Side-chain changes in a minibinder against a Deinococcus hopiensis protein

The target was an antitoxin Xre/MbcA/ParS-like toxin-binding domain-containing protein from Deinococcus hopiensis, possibly a single domain of it.

Target sequence: MRENKDLNPVKLAALLGMSVAELAQAVGSDAAVLQRESATISDLQSKLHPVAMLAHTLTQQLGSPESVRLWLRLPNAELDGLLPITFVLEGHAKDLEPLVRLSAEGVFS

Starting 65-residue binder: SREERRLRRLRFFFYQMLDALISMYREARSEERKREIAEQMRFLISDYRKRVEEVEEEEEEEEEQ

Folding the sequences together gives this model.
């Protein structure tokens, strides 16, 4: 049952509650490129990787796609009241993932 | 224990999201928006309960091996 888990940008966007255009912004790609799976597969995988890592970490901690989408869209005190999804859209998924992982370790101030 | 750590992490995220939703509810300016936020809170509570049960079942199964 081991299948190649190439990242599908449409499925990743859906998991995070994003449009394809929003995902394109988040990874620094063109929305049209994301919709043409065959044209940019290898290059696209590298750009998607930080967002995919964040999505997997969130799913492991929160347990459901709906909770992942909710968490991304709630003001977060650790981010000075900003929404985590804003950080994803600005290309900071790689930096946001440690915050989620640190919280999962039960760090308290 | 491993179970206690997993449950503590779940509780951290639950309170973080619930606190945000409570603040949003207080600030909402329409009944429609308040209703939407209340639905999100009900979902969050239900999902948290399910996840806690899943963690407890997973840890019990591992102890029984």
């Amino acid at each position: 049952m081991r299948e190649n888990k190439d990242l599908n940008p449409v499925k990743l966007a859906a998991l995070l509650g994003m449009s394809v255009a929003e995902l394109a912004q988040a990874v620094g790609s063109d929305a049209a490129v994301l919709q043409r799976e065959s044209a940019t597969i290898s290059d696209l995988q590298s750009k998607l990787h930080p967002v995919a890592m964040l999505a997997h970490t969130l799913t492991q901690q929160l347990g459901s796609p709906e909770s992942v989408r909710l968490w991304l869209r709630l003001p977060n005190a650790e981010l000075d009241g900003l929404l985590p999804i804003t950080f994803v859209l600005e290309g900071h998924a790689k930096d946001l993932e440690p915050l989620v992982r640190l919280s999962a370790e039960g760090v308290f101030s | 224990s491993r179970e206690e750590r997993r449950l503590r992490r779940l509780r951290f995220f639950f309170y973080q999201m619930l606190d945000a939703l409570i603040s949003m509810y207080r600030e909402a300016r329409s009944e429609e928006r308040k209703r939407e936020i209340a639905e999100q809170m009900r979902f969050l509570i239900s999902d948290y309960r399910k996840r806690v049960e899943e963690v407890e079942e997973e840890e019990e199964e591992e102890e029984e091996q």

The site comprised helical target residues within T59–W71 and V100–F108, with loop residues including G63, S64 and L74–N76. Two binder helices faced it. Each step altered the baseline, the best design so far. All structures and binding outcomes were computed, and none was measured.

Step 1 combined M17Y, L21S and Q40S. The variant's predicted affinity came out far behind the baseline, with no reliable pose. On binder helix 1, M17 had rested against target W71 and L74, and L21 against L74; Q40, on helix 2, had met target L70. The small, polar serines may have left these leucines poorly covered.

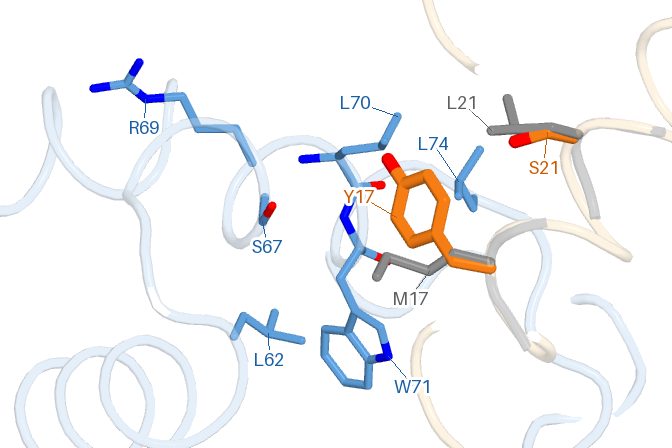
M17Y and L21S overlaid on the baseline pose near target L70, W71 and L74, with old side chains gray, new ones orange and target residues blue. The close-ups each come from a single predicted structure, whose polar contacts are dashed; a bond that most other predictions lack is treated as absent in the text.

Step 2 paired F13V with L21R. The variant was predicted to bind far worse and could not be placed confidently. Binder F13, on helix 1, had spanned target Q61, L62, V100 and A104. Valine has less reach, and arginine brought charge to the nonpolar L74 contact.

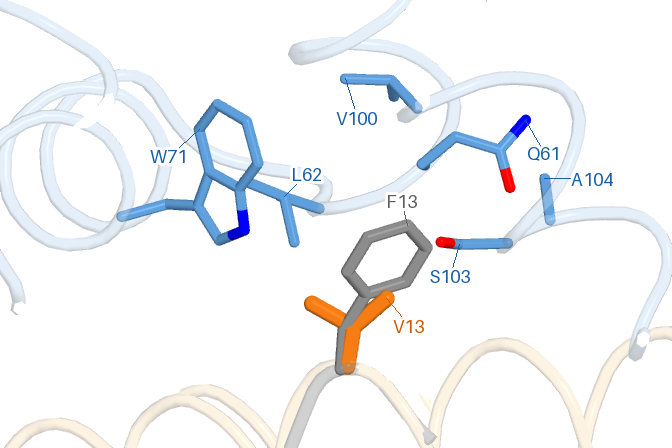
F13V overlaid on the baseline pose near target Q61, L62, V100 and A104.

In step 3, R9L, M17Y and A20Q made predicted binding much weaker, leaving the pose uncertain. On helix 1, R9 had touched target A104 and A20 had touched L74. The larger tyrosine and glutamine may have crowded the L74 region.

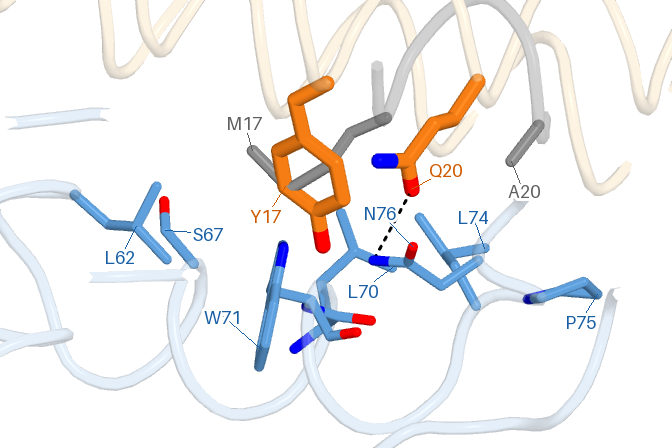
M17Y and A20Q near target W71, L74 and P75.

Step 4 introduced F12I, L21F and Q40L. The modelled interaction lost much of its strength, and no dependable complex emerged. Binder F12, on helix 1, had lain against target S103. All three replacements were hydrophobic, suggesting that nonpolar character alone was insufficient.

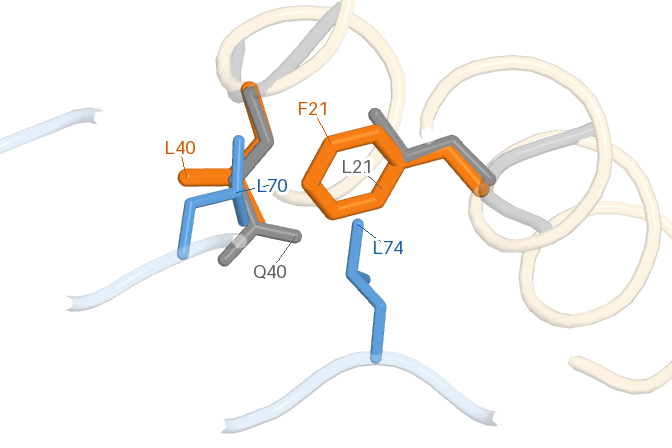
L21F and Q40L overlaid on the baseline pose near target L70 and L74.

Step 5 tested L21V with D47Y. Predicted affinity fell far behind the baseline, without a trustworthy pose. Binder D47, on helix 2, had hydrogen-bonded to target S64 and S67, a role that a bulky tyrosine could probably not copy; valine also shortened the side chain facing L74.

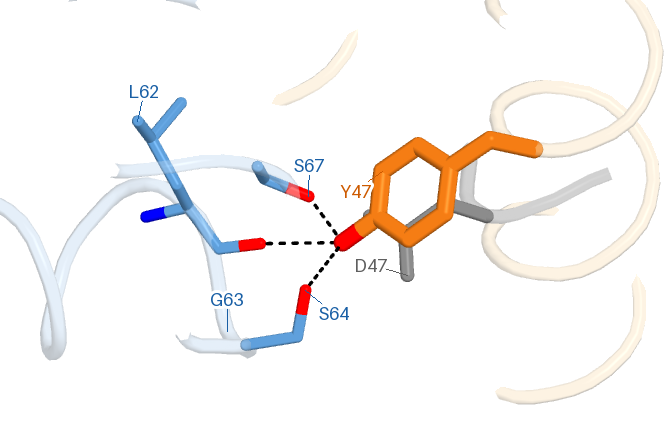
D47Y near target S64 and S67.

Step 6 combined Q16F, L21R and R51F. The variant was expected to bind far worse, and its placement was unresolved. Phenylalanine could not supply the hydrogen bond from binder Q16, on helix 1, to target W71. R51, on helix 2, had only grazed target Q60 and G63.

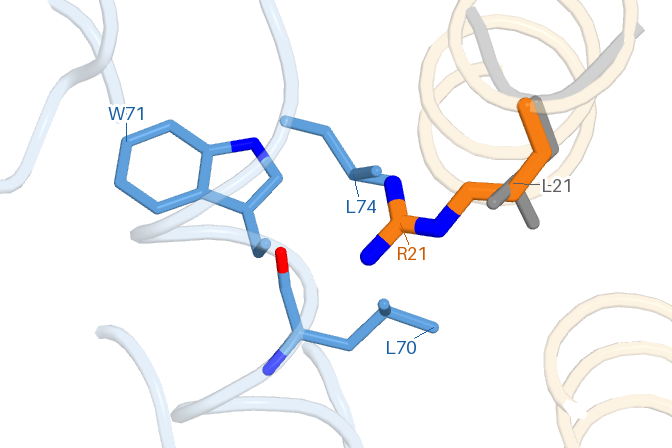
L21R overlaid on the baseline pose near target L70, W71 and L74.

In step 7, R9K, L21F and L44F made computed binding much weaker, with no reliable pose. Lysine preserved the charge near target A104, but the new rings may have been too bulky beside target L74 and L70, which helix 2 residue L44 had only brushed.

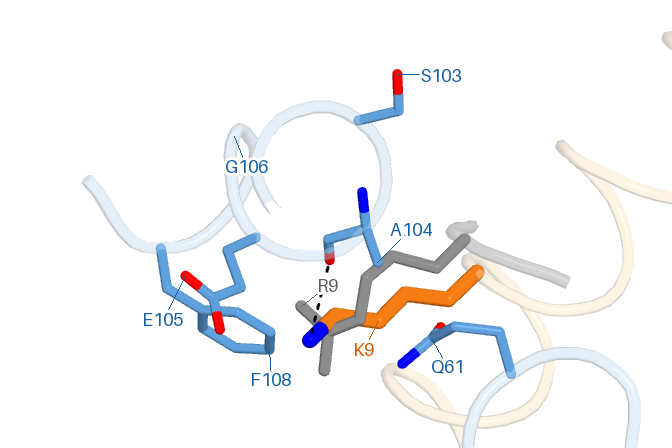
R9K near target Q61, S103 and A104.

Step 8 paired R9F with F13K. The predicted interaction weakened sharply, and the binder could not be positioned confidently. Lysine put a charge where F13 had covered target L62 and V100, a plausible cost, though not separable from the added ring near A104.

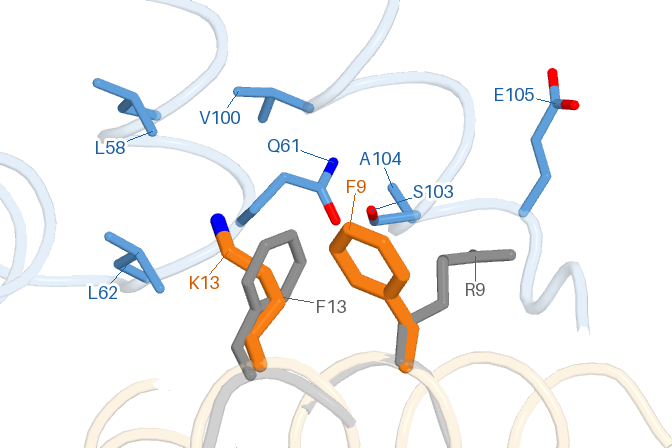
F13K and R9F overlaid on the baseline pose near target L62, V100 and A104.

Step 9 introduced R9I and D47E. Predicted affinity came out ahead, and this variant became the baseline. Binder I9 packed against target Q61 and S103 instead of A104, while E47 kept the S64 hydrogen bond but lost that to S67. Binder Q16 gained a bond to target N76, M17 reached L70, F13 exchanged A104 for W71, and A20 left L74. The compact, uncharged isoleucine may have let helix 1 settle differently.

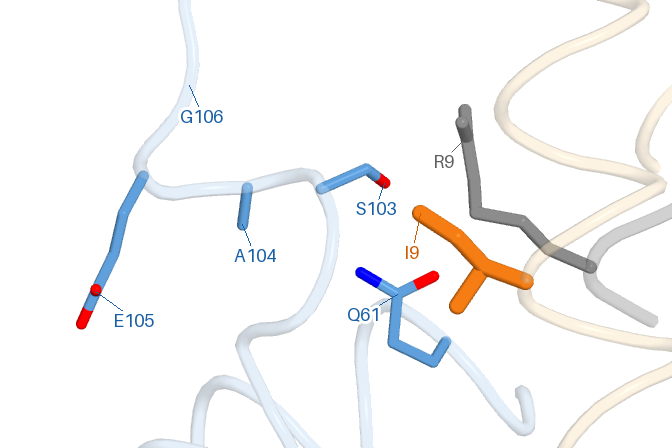
R9I near target Q61, S103 and A104.

Step 10 combined Q16L, L21Y and R51K. The variant was predicted to bind far worse and lacked a dependable pose. Leucine could not reproduce Q16's bonds to target W71 and N76. Binder R51 had by now bonded to the target backbone at Q60 and Q61, which lysine might not match, and tyrosine added bulk beside L74.

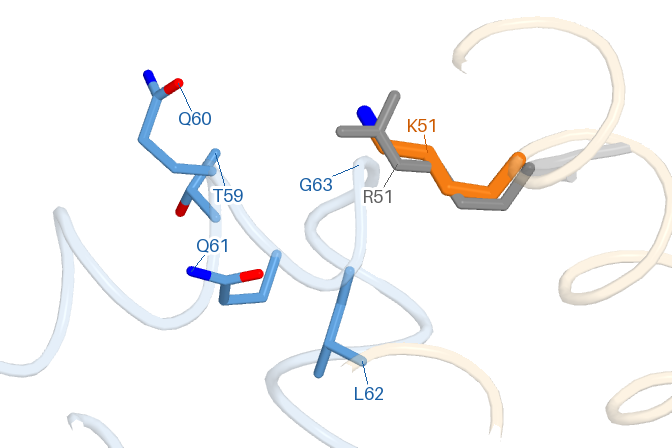
R51K overlaid on the baseline pose near target Q60, Q61 and L62.

In step 11, F12M and L21I made little difference to predicted binding, and the baseline stood. Binder I21 retained the contact with target L74, consistent with a preference for a leucine-sized aliphatic group. M12 lost the packing that F12 had been making on target L99 and L102, apparently at little cost.

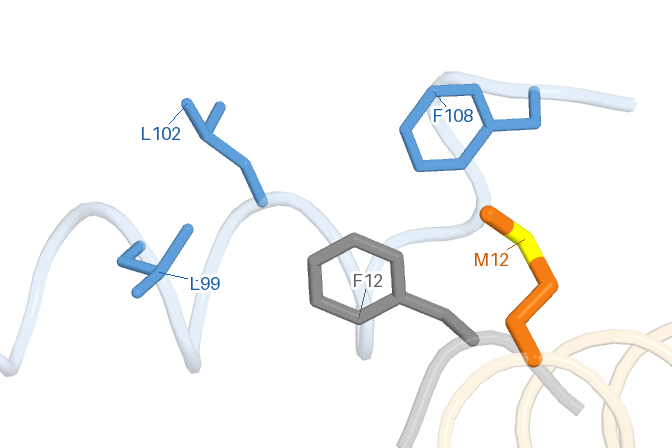
F12M near target L99 and L102.

Step 12 tested L10A, L21R and R51L. The modelled interaction lost considerable strength, with no credible pose. Binder L10, on helix 1, had only skimmed target Q61 and L62. Likelier liabilities were the charge beside target L74 and the removal of R51's hydrogen-bonding group.

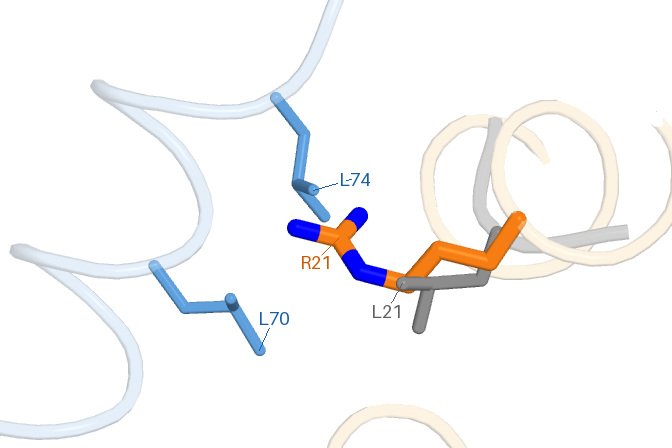
L21R overlaid on the baseline pose near target L70 and L74.

Step 13 paired M17I with L44M. Predicted affinity came out far behind. Binder I17 kept target W71 and L74 but lost L70, while M44 kept L70 and added S67. Branched isoleucine may have fitted less well than flexible methionine, although these modest differences did not explain so large a drop.

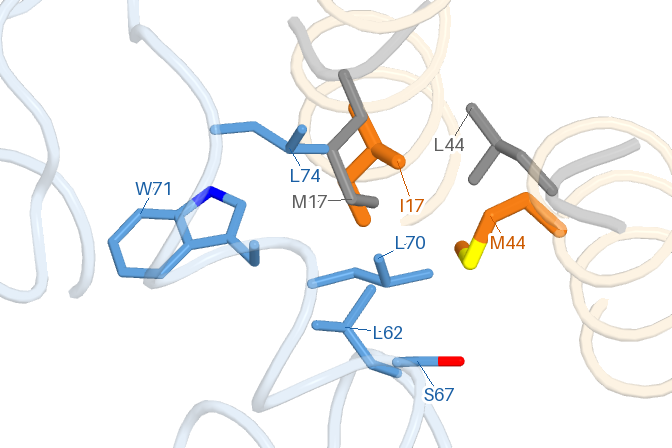
M17I and L44M near target S67, L70, W71 and L74.

Step 14 introduced L21V and F43L. The variant was expected to bind far worse. Binder V21 still touched target L74, but L43, on helix 2, lost the ring's packing against target E66. Binder M24 also left L74, and R51 lost its Q60 bond, suggesting that the smaller side chains loosened the fit of both helices.

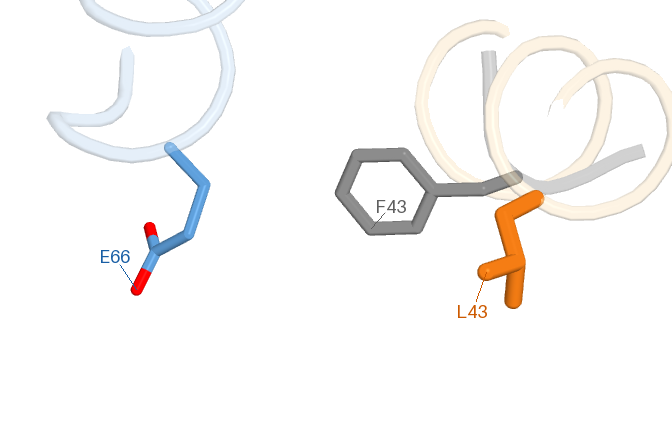
F43L near target E66.

In step 15, E47D and R49G left computed binding about the same, and neither was kept. Binder D47 bonded to both target S64 and S67 again, while position 49 stayed off the interface. Either acid therefore seemed acceptable, pointing tentatively to I9 as the source of the step 9 gain.

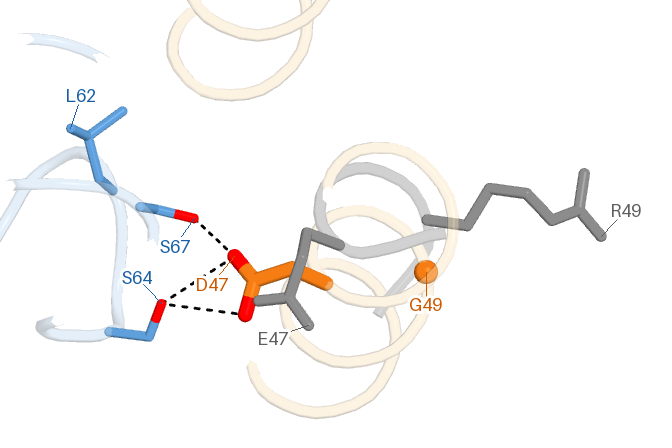
E47D and R49G with target L62, S64 and S67.

Step 16 combined L10R, A20S and R51N. The predicted interaction gained strength, making this the new baseline. Binder R10 went beyond leucine's glancing contact, bonding to the target backbone at Q60 and Q61 as R51 had done. The shorter N51 bonded instead to the L62 backbone and to S67. S20 turned alanine's packing on target P75 into a backbone hydrogen bond. Binder I9 also reached target F108, F12 reached V107 and M17 reached L62. Pairing donors with exposed backbone carbonyls plausibly helped, but no change was isolated.

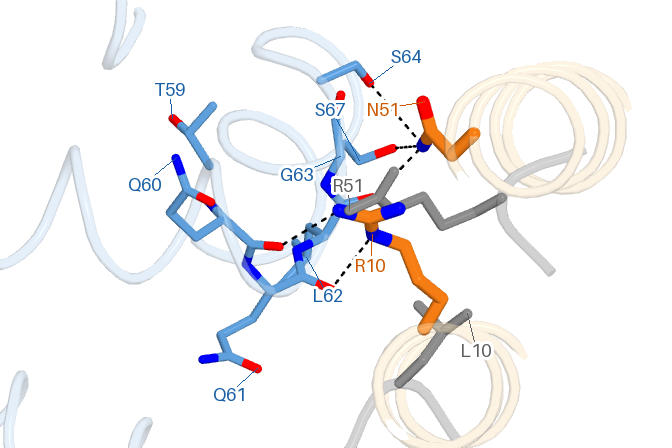
R51N and L10R near target Q60, Q61, L62 and S67.

Step 17 tested R10D, F12H and S20T. Predicted affinity fell far behind the baseline. Binder D10 bonded to target Q61 through its own backbone but lost Q60, L62 and G63; its carboxylate could not donate bonds as arginine had. H12 gave up packing on target V107, and T20 touched P75 without bonding. Binder R5 and R8 also lost target F108 and V107.

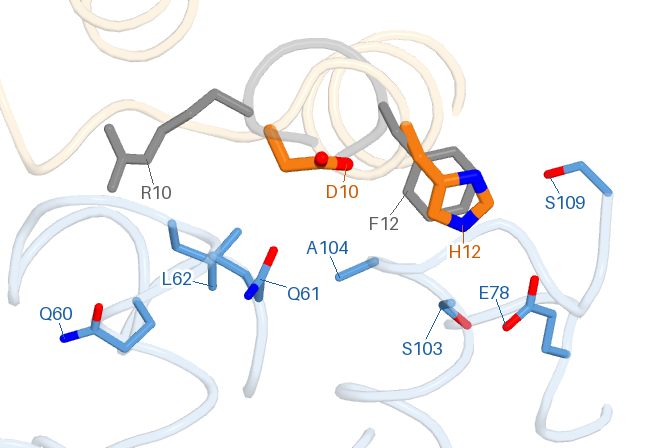
R10D and F12H near target Q60, Q61 and S103.

Step 18 paired M41K with E54Q, both on helix 2. The variant was predicted to bind about as well and was not kept. Position 41 remained off the interface and position 54 still only grazed target G63, which probably explained the tolerance.

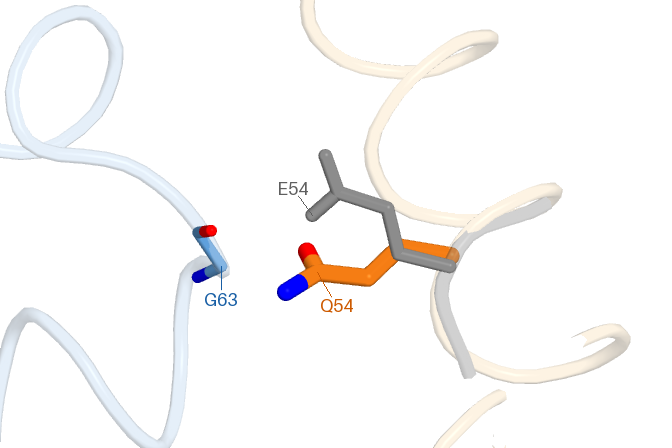
E54Q near target G63.

The best design overall came from step 16, carried R9I, L10R, A20S, D47E and R51N, and had a confidently predicted interface.

Its sequence: SREERRLRIRRFFFYQMLDSLISMYREARSEERKREIAEQMRFLISEYRKNVEEVEEEEEEEEEQ

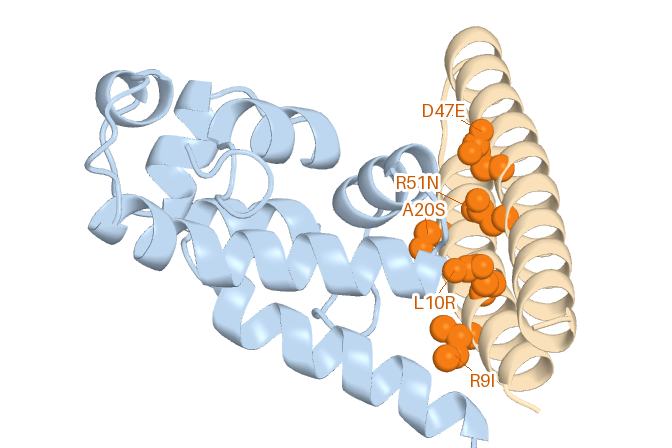
The whole final complex, with the target pale blue, the binder pale orange and side chains differing from the start as orange spheres.

Because changes always came in groups, preferences at single positions remained inferences. The predictions favored a hydrophobic binder core: F13 against target Q61 and L62, M17 across L62, L70, W71 and L74, and leucine or isoleucine at 21 beside M24 on L74. I9 and F12 covered the target's S103–F108 stretch, while F43 and L44 met E66 and L70.

Around this core, the predictions favored hydrogen-bonding side chains: R10 and N51 for the target's Q60–L62 backbone, Q16 for W71, S20 for the P75 backbone, and an acid at 47 for S64. Disfavored combinations included charged, polar or aromatic residues at 21, valine or lysine at 13, tyrosine or isoleucine at 17, nonpolar residues at 16 or 51, aspartate at 10, and loss of the ring at 43.